Researcher: The target is the C-terminal domain-containing GspG protein of the Verrucomicrobiales type II secretion system: MTRRNQIFLLLGIVSLVASFYFGRPDQAKQAPTPPPAPVEIVRPPPVPAPDSSPIIALPVTEAAATLNATDTLPADDLSTLDLLFAEFRKNHGGNPVGENEEITAALLGKNPKHLAYLPASGPFLDGSRKLIDRWGTPYVFHSLTASRTEIRSAGPDRELWTGDDVTLTP

The starting minibinder is: QLEVIIREEPSYTSYTLKDKDGEILTFIPIPKEKKDLQKIIAKQLEKILYGEIDPKDFNVEKYL

This is the structural model for those sequences.
């Protein structure tokens, strides 16, 4: 009972269940076990060199330029995004993975091959460099497999997982 | 060592699995109302973290 509450998200939304957002760290109530937190991995990460290689825009960026256009439909946008993932997969062995910002960055050329699948600007990007639907809500990408990513738009009500969501599950 | 990051959003909880180099292996957003699915996913990721199953054998679609 008490352990279940400490293990569940009631206590541990931020990486470690035990204490951060219920107001205080507890000195003796260290959550017992899993996860072994993002422990200080003592191995220092490789120091990344600044990446100055030029980003090369691929022809598929012309299709991506139609995202959120007034003469297309929301389902067309999802099909276009899936096309970008397919082109990415051809060059990288799998779809980009991560939160919206990370996927967007990868499509903009922050990937090992420095290839861009999105134009650098357009109505499909917000000020935080997230891919947004026609109503300004960031897409949610669910990585089902290395080759299949579910794309979810919140739709007109701008609320995810409601009746007007637009989804593509390839 | 693998890492699991759990984040709460207004309508979903997300689970991110990273490898030892910081590369994201998977990203799983689960609606908040699907509590049983959240428990299943969290348990599977825990098994991956402790080496009980291989990350490449994990298939989230199995539970969707």
């Amino acid at each position: 009972m008490t352990r279940r509450n400490q293990i569940f998200l009631l206590l541990g939304i931020v990486s470690l269940v035990a204490s951060f957002y219920f107001g205080r760290p507890d000195q003796a109530k260290q959550a017992p076990t899993p996860p072994p937190a993002p422990v200080e991995i003592v191995r220092p990460p490789p120091v990344p060199a600044p990446d100055s290689s030029p980003i090369i825009a691929l022809p598929v960026t012309e299709a991506a330029a139609t995202l959120n256009a007034t003469d297309t439909l929301p389902a067309d946008d999802l099909s276009t995004l899936d096309l970008l993932f397919a082109e990415f997969r051809k060059n990288h062995g799998g779809n980009p993975v991560g939160e919206n910002e990370e996927i967007t960055a990868a499509l903009l050329g922050k990937n090992p091959k420095h290839l861009a699948y999105l134009p650098a600007s357009g109505p499909f990007l917000d000020g935080s460099r997230k891919l947004i639907d026609r109503w300004g809500t960031p897409y949610v990408f669910h990585s089902l497999t290395a080759s299949r990513t579910e794309i979810r738009s919140a739709g007109p009500d701008r609320e995810l997982w409601t009746g007007d969501d637009v989804t593509l599950t390839p | 060592q693998l890492e699991v990051i759990i984040r709460e959003e207004p309508s979903y909880t997300s689970y991110t699995l990273k490898d030892k180099d910081g590369e994201i292996l998977t990203f799983i957003p689960i609606p908040k109302e699907k509590k049983d699915l959240q428990k299943i996913i969290a348990k599977q990721l825990e098994k991956i973290l402790y080496g009980e199953i291989d990350p490449k054998d994990f298939n989230v679609e199995k539970y969707l």

Where does it sit?

Modeller: Its third strand pairs with the target's strand at S143. Around that, binder R7 forms a salt bridge with target E99, Y12 and P31 lie against target W161, and E61 pairs with target R148. All structures and binding outcomes here are computed, not measured.

Researcher: Binder F27 rests on target G98 and E99 and shares a backbone hydrogen bond with S143; Y50 has no lasting contact. Will the target be bound less tightly after F27Y and Y50N?

Modeller: No, more tightly, by prediction, so this candidate becomes the working design. The pose shifts, but Y27 keeps the same partners and N50 stays clear of the target. The contacts don't reveal which substitution helps.

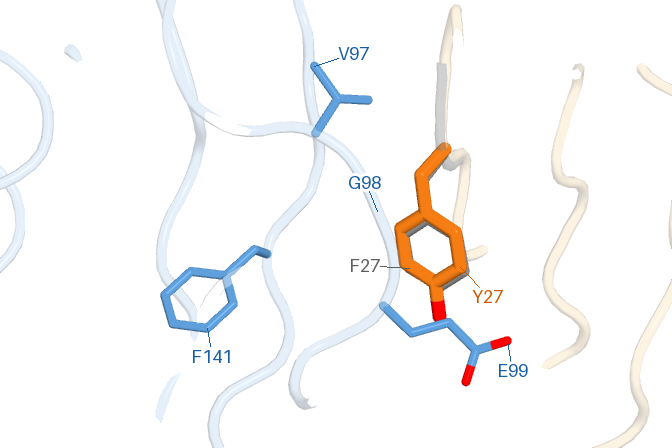
F27Y beside target V97, G98, E99 and F141, with the old side chain gray, the new orange and target residues blue. These views use one predicted model apiece and draw its polar contacts as dashes; a bond that most other predictions lack is treated as absent in the text.

Researcher: Binder T26 grazes target V97 and S143, P29 sits on V140 and H142, and V60 on L144. Should T26V, P29Y and V60S together bind worse than the working design?

Modeller: Yes, far worse in the prediction, with no reliable placement. Tyrosine may crowd proline's spot, or serine may weaken a nonpolar contact; their effects can't be separated.

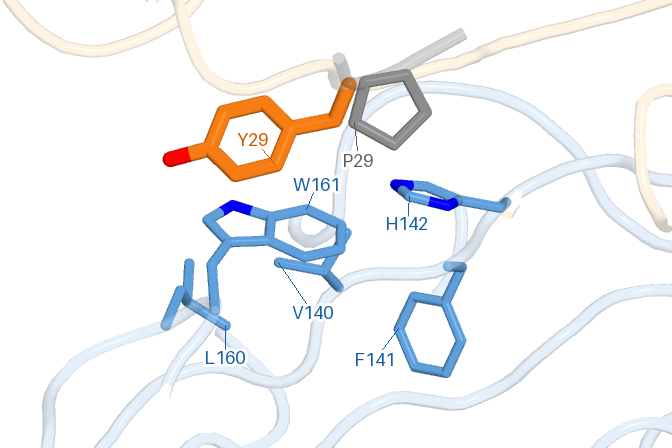
P29Y near target V140, H142 and W161.

Researcher: Binder E61 touches target L144 besides pairing with R148. How should E61K rank?

Modeller: Far below the working design in predicted binding. The pose moves and lysine still touches L144, but its positive charge lies near R148, probably turning attraction into repulsion.

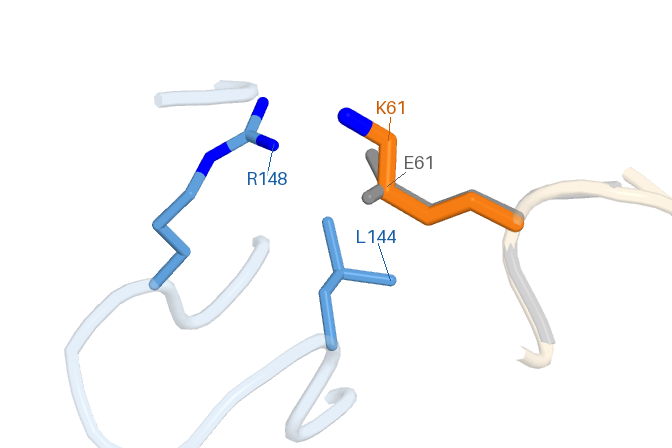
E61K with target L144 and R148.

Researcher: Binder T26 skims target V97 and S143, Y27 covers G98 and E99, and V60 meets L144. Do T26S, Y27F and V60L loosen binding?

Modeller: Yes, greatly, the prediction says, and no dependable pose emerges. Even conservative substitutions can fail together, though the culprit is unclear.

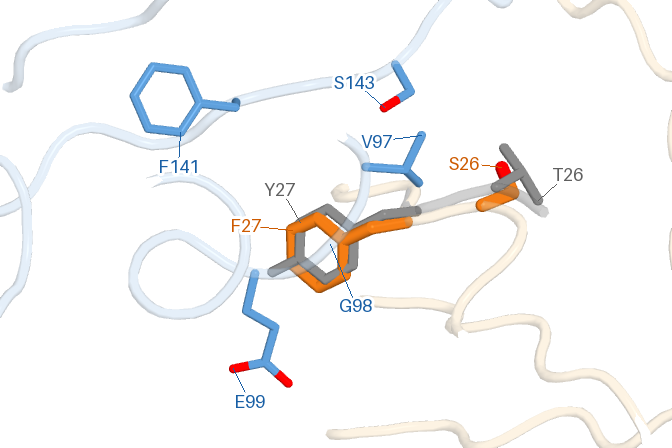
Y27F and T26S near target V97, G98, E99 and S143.

Researcher: Should T26R alone, replacing that light touch on target V97 and S143, bind worse?

Modeller: No, it is expected to bind better, and is carried forward. Arginine lies along target S143 and T145 and hydrogen-bonds to the backbone of S143, L144 and T145. Its length and several donors probably let it reach carbonyls that threonine cannot. As the pose adjusts, binder Y27 gains a hydrogen bond to S143, V60 a backbone bond with L144, and N59 contact with T145. Binder Y12 leaves V140, and L64 leaves H142.

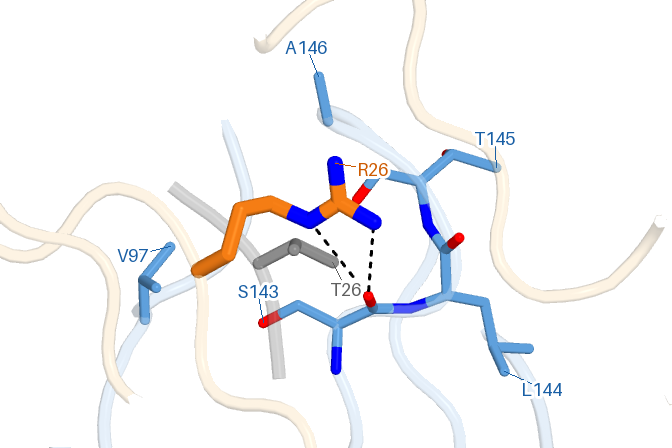
T26R alongside target S143, L144, T145 and A146.

Researcher: Binder N59 now leans on target T145. Where does N59D rank?

Modeller: About level in predicted binding, so we keep asparagine. The similarly sized aspartate holds that contact in a shifted pose, suggesting charge matters little here.

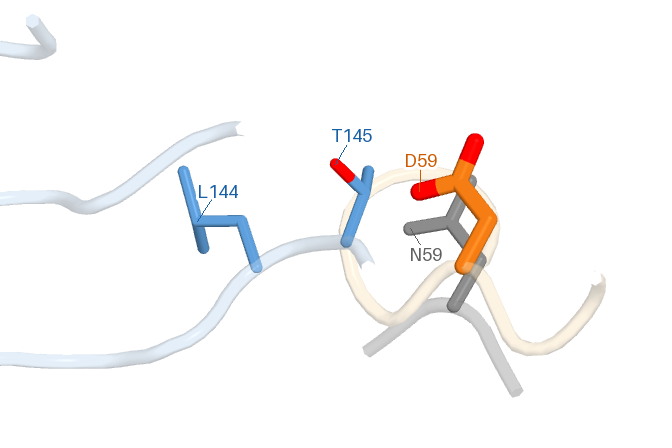
N59D beside target L144 and T145.

Researcher: Binder S11 touches target W161, and R26 bonds to the backbone from S143 to T145. Is binding looser with S11D and R26Y?

Modeller: Yes, it is modelled as looser. D11 has no stable contact. Y26 lies on target S143, T145 and A146 but hydrogen-bonds only to A146's backbone, and neighbouring contacts rearrange. Losing arginine's bonds plausibly contributes, though S11D may too.

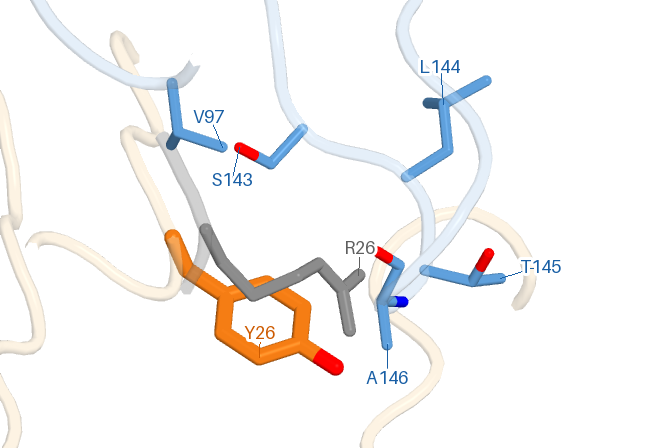
R26Y alongside target S143, L144, T145 and A146.

Researcher: Binder I5 contacts target R4, while Y27 covers G98 and E99 and bonds to S143. Should I5L with Y27W bind worse?

Modeller: Yes, far worse, as computed. L5 loses its contact. W27 keeps the backbone pairing and also reaches target V140 and F141, but the additional bond to S143 goes. The larger ring may push the strand out of position, so more contact need not help.

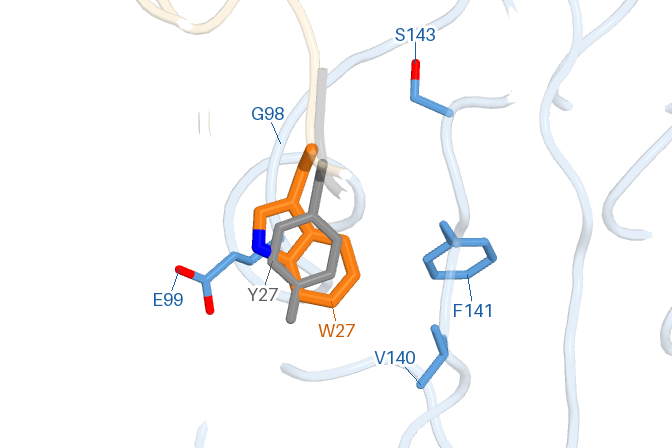
Y27W among target G98, E99, V140, F141 and S143.

Researcher: Binder S11 meets target W161, and Y12 meets both L160 and W161. How does S11F with Y12M rank?

Modeller: Roughly level in predicted binding, and the working design stays. The pose is different, though: F11 lies on target V97, T145 and A146, and M12 on G94 and V97. A similar ranking can hide another interface.

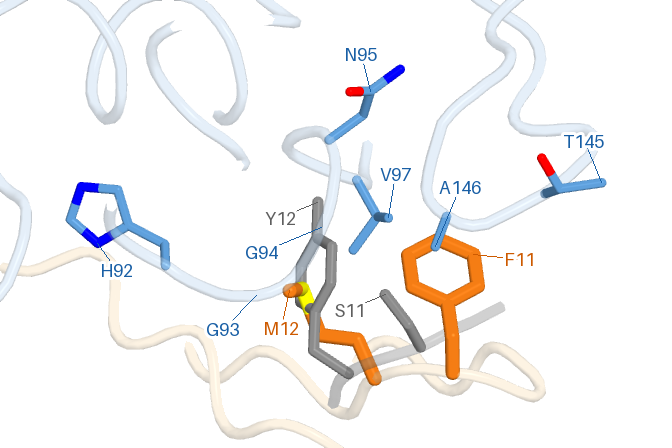
S11F and Y12M near target G94, V97, T145 and A146.

Researcher: Binder P29 sits on target V140 and H142, P31 on W161, and F58 brushes L144 to A146. Will P29F, P31Y and F58M weaken binding?

Modeller: Yes, sharply, by prediction. The binder relocates, with F29 on target A63, T66, T80 and L83, Y31 on L83, and M58 making no lasting contact. The original surface may suit compact prolines better than aromatic rings, but F58M could also be responsible.

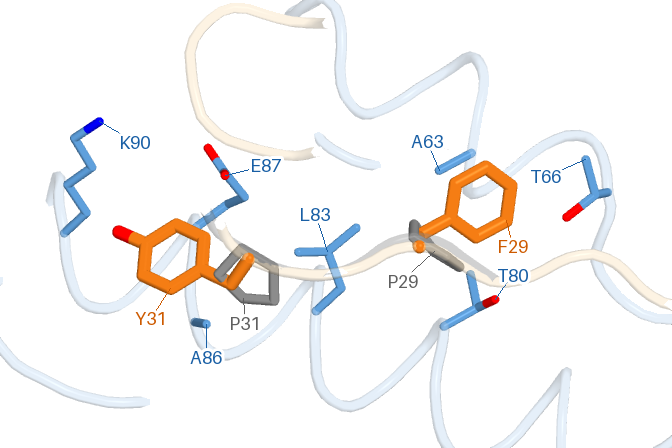
P29F and P31Y near target A63, T66, T80 and L83.

Researcher: Binder R26 and Y27 hydrogen-bond to the target around S143, and E61 pairs with R148. Should R26Q, Y27L and E61I bind worse?

Modeller: Yes, the prediction is far worse, without a trustworthy pose. Three anchoring side chains go at once, which probably leaves too little to orient the binder.

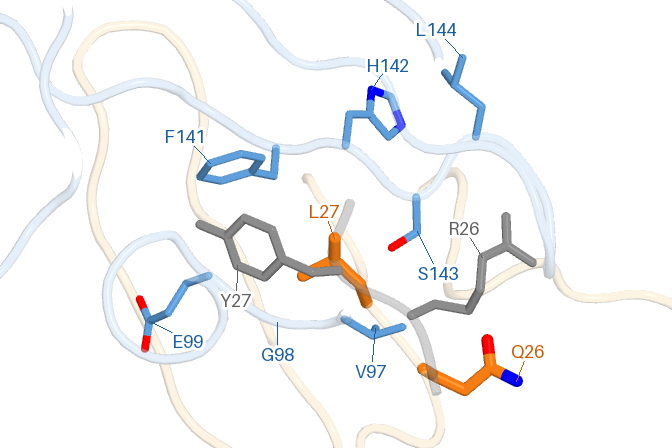
Y27L and R26Q near target G98, E99 and S143.

Researcher: Binder E3 and E61 form salt bridges with target R4 and R148 respectively, and L64 grazes L144. Where do E3M, E61M and L64E place the candidate?

Modeller: Far below the working design in expected binding. Both bridges disappear. M61 still touches target L144, and E64 only skims H142 and L144. As with lysine at 61, packing seems no replacement for the negative charge, though the other substitutions cloud this.

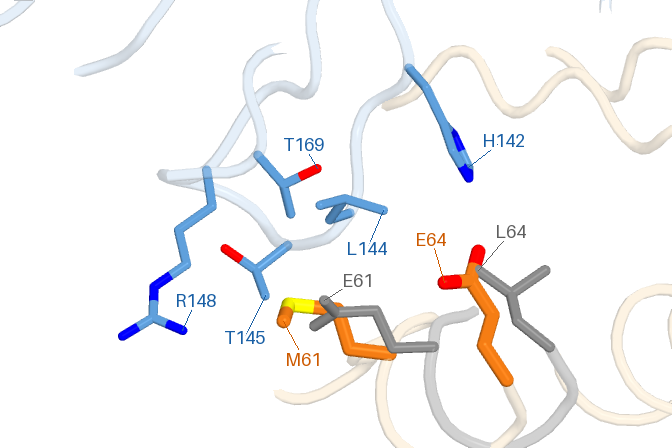
E61M and L64E near target H142, L144 and R148.

Researcher: Binder F58 only brushes target L144, T145 and A146. Does F58A loosen binding?

Modeller: Yes, greatly in the model, which finds no convincing pose. Such slight contacts don't explain that. The ring may instead support the binder's own fold or the loop carrying V60 and E61.

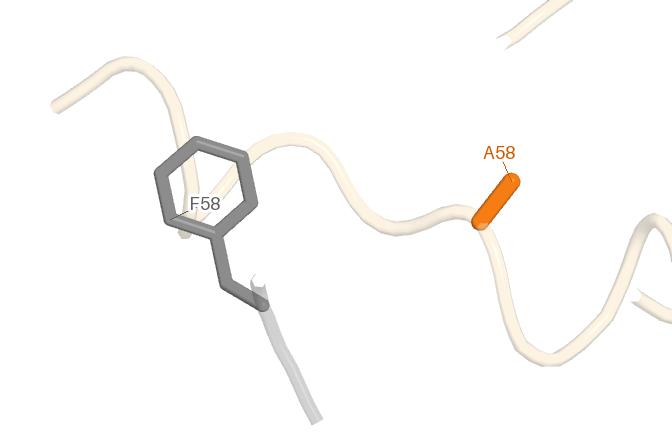
F58A, with no target residue close enough to be drawn.

Researcher: Binder R7 pairs with target E99, L25 skims V97, and Y27 covers G98 and E99. Should R7K, L25I and Y27F bind worse?

Modeller: Yes, worse by prediction, and at another site. K7 pairs with target E62, I25 grazes D71 to L73 and D76, and F27 lies on A63 and T66, its backbone bonding to D76. Preserving charge and general shape apparently isn't enough to hold the original pose.

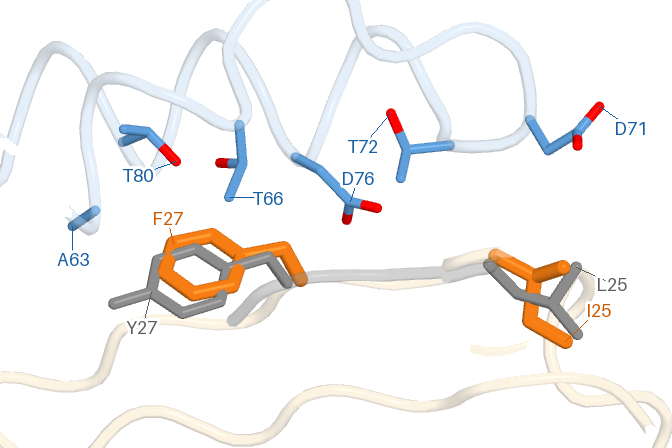
Y27F and L25I near target A63, T66, D71 and D76.

Researcher: Binder R26 follows the target backbone from S143 to T145, and Y27 covers G98 and E99. How does swapping them, R26Y with Y27R, rank?

Modeller: Far lower in predicted binding, with no credible placement. Neighbouring side chains on a strand point opposite ways, so each probably faces the wrong partners.

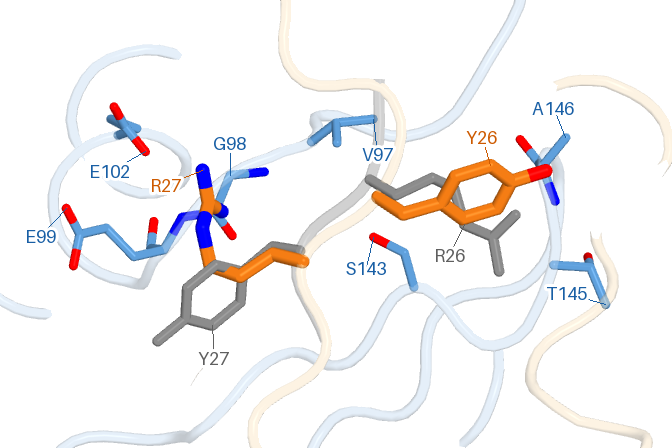
Y27R and R26Y near target G98, E99, S143 and T145.

Researcher: Binder I24, in a loop, touches target G98; P10 and L49 have no regular contact. Is the target held less tightly after P10K, I24P and L49V?

Modeller: No, more tightly, as modelled, making this the working design. P24 settles on target V97, while K10 and V49 stay clear. In the shifted pose, binder R26 adds contact with A146 and P29 with W161. Proline may stiffen the approach to the third strand, but no candidate isolates it.

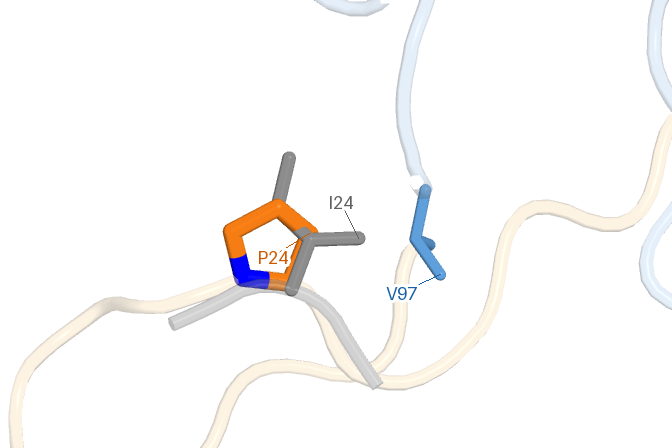
I24P beside target V97.

Researcher: Binder R7 pairs with target E99, and P24 rests on V97. Should R7I with P24L bind worse?

Modeller: Yes, far worse in the prediction, and the pose is uncertain. Isoleucine cannot form the salt bridge and leucine likely loosens the loop; either could matter.

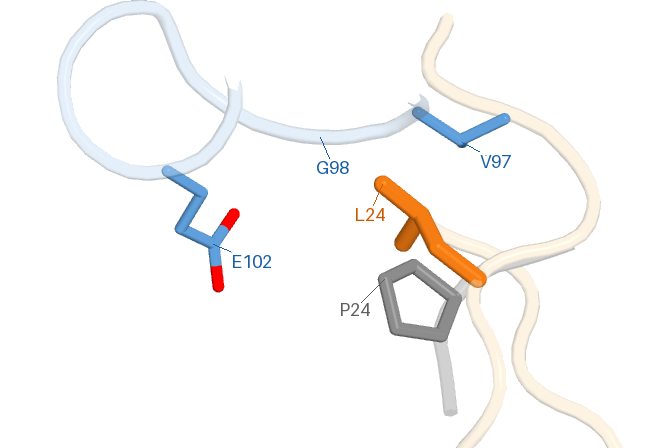
P24L near target V97, G98 and E102.

Researcher: Binder V4 makes no stable contact, S11 grazes target L160 and W161, and N59 touches T145. How do V4R, S11T and N59F rank together?

Modeller: Far below the working design in computed binding. Binder R4 stays clear, T11 touches target E159 and bonds to L160's backbone, and F59 keeps T145. Binder K10 and K18 gain contacts with E159 and E102, but R26 loses its bonds to S143 and L144. Peripheral gains apparently don't offset that central loss.

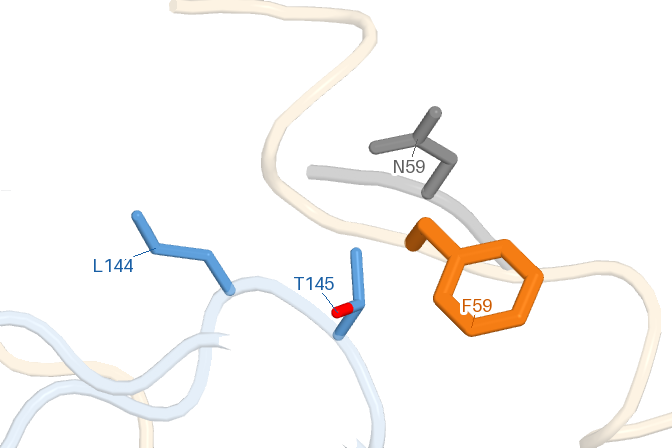
N59F beside target L144 and T145.

Researcher: Which design is best overall?

Modeller: The one carrying P10K, I24P, T26R, F27Y, L49V and Y50N: QLEVIIREEKSYTSYTLKDKDGEPLRYIPIPKEKKDLQKIIAKQLEKIVNGEIDPKDFNVEKYL

It is predicted to bind far better than the start, with a confidently modelled interface.

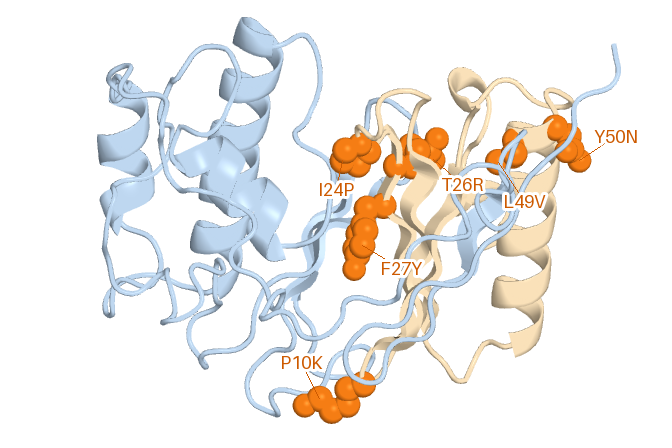
The final complex, target pale blue and binder pale orange, with side chains that differ from the start as orange spheres.

Researcher: What does this target want from a binder?

Modeller: The predictions favor a strand paired at target S143, with arginine at binder position 26 bonding to the backbone from S143 to T145, and glutamate at 61 facing R148. They also favor keeping phenylalanine at 58, perhaps as structural support.

With less certainty, since these changed only in combination, they favor tyrosine at 27 over target G98 and E99, arginine at 7 for E99, and proline at 24 on V97. Compact nonpolar residues appear to suit the rest: prolines at 29 and 31 by target V140, H142 and W161, and valine at 60 on L144. Position 59 accepts asparagine or aspartate.

The predictions argue against a positive charge facing target R148, a small residue at binder 58 and, more tentatively, bulkier rings at 27, 29 and 31 or peripheral contacts gained at the expense of R26's hydrogen bonds.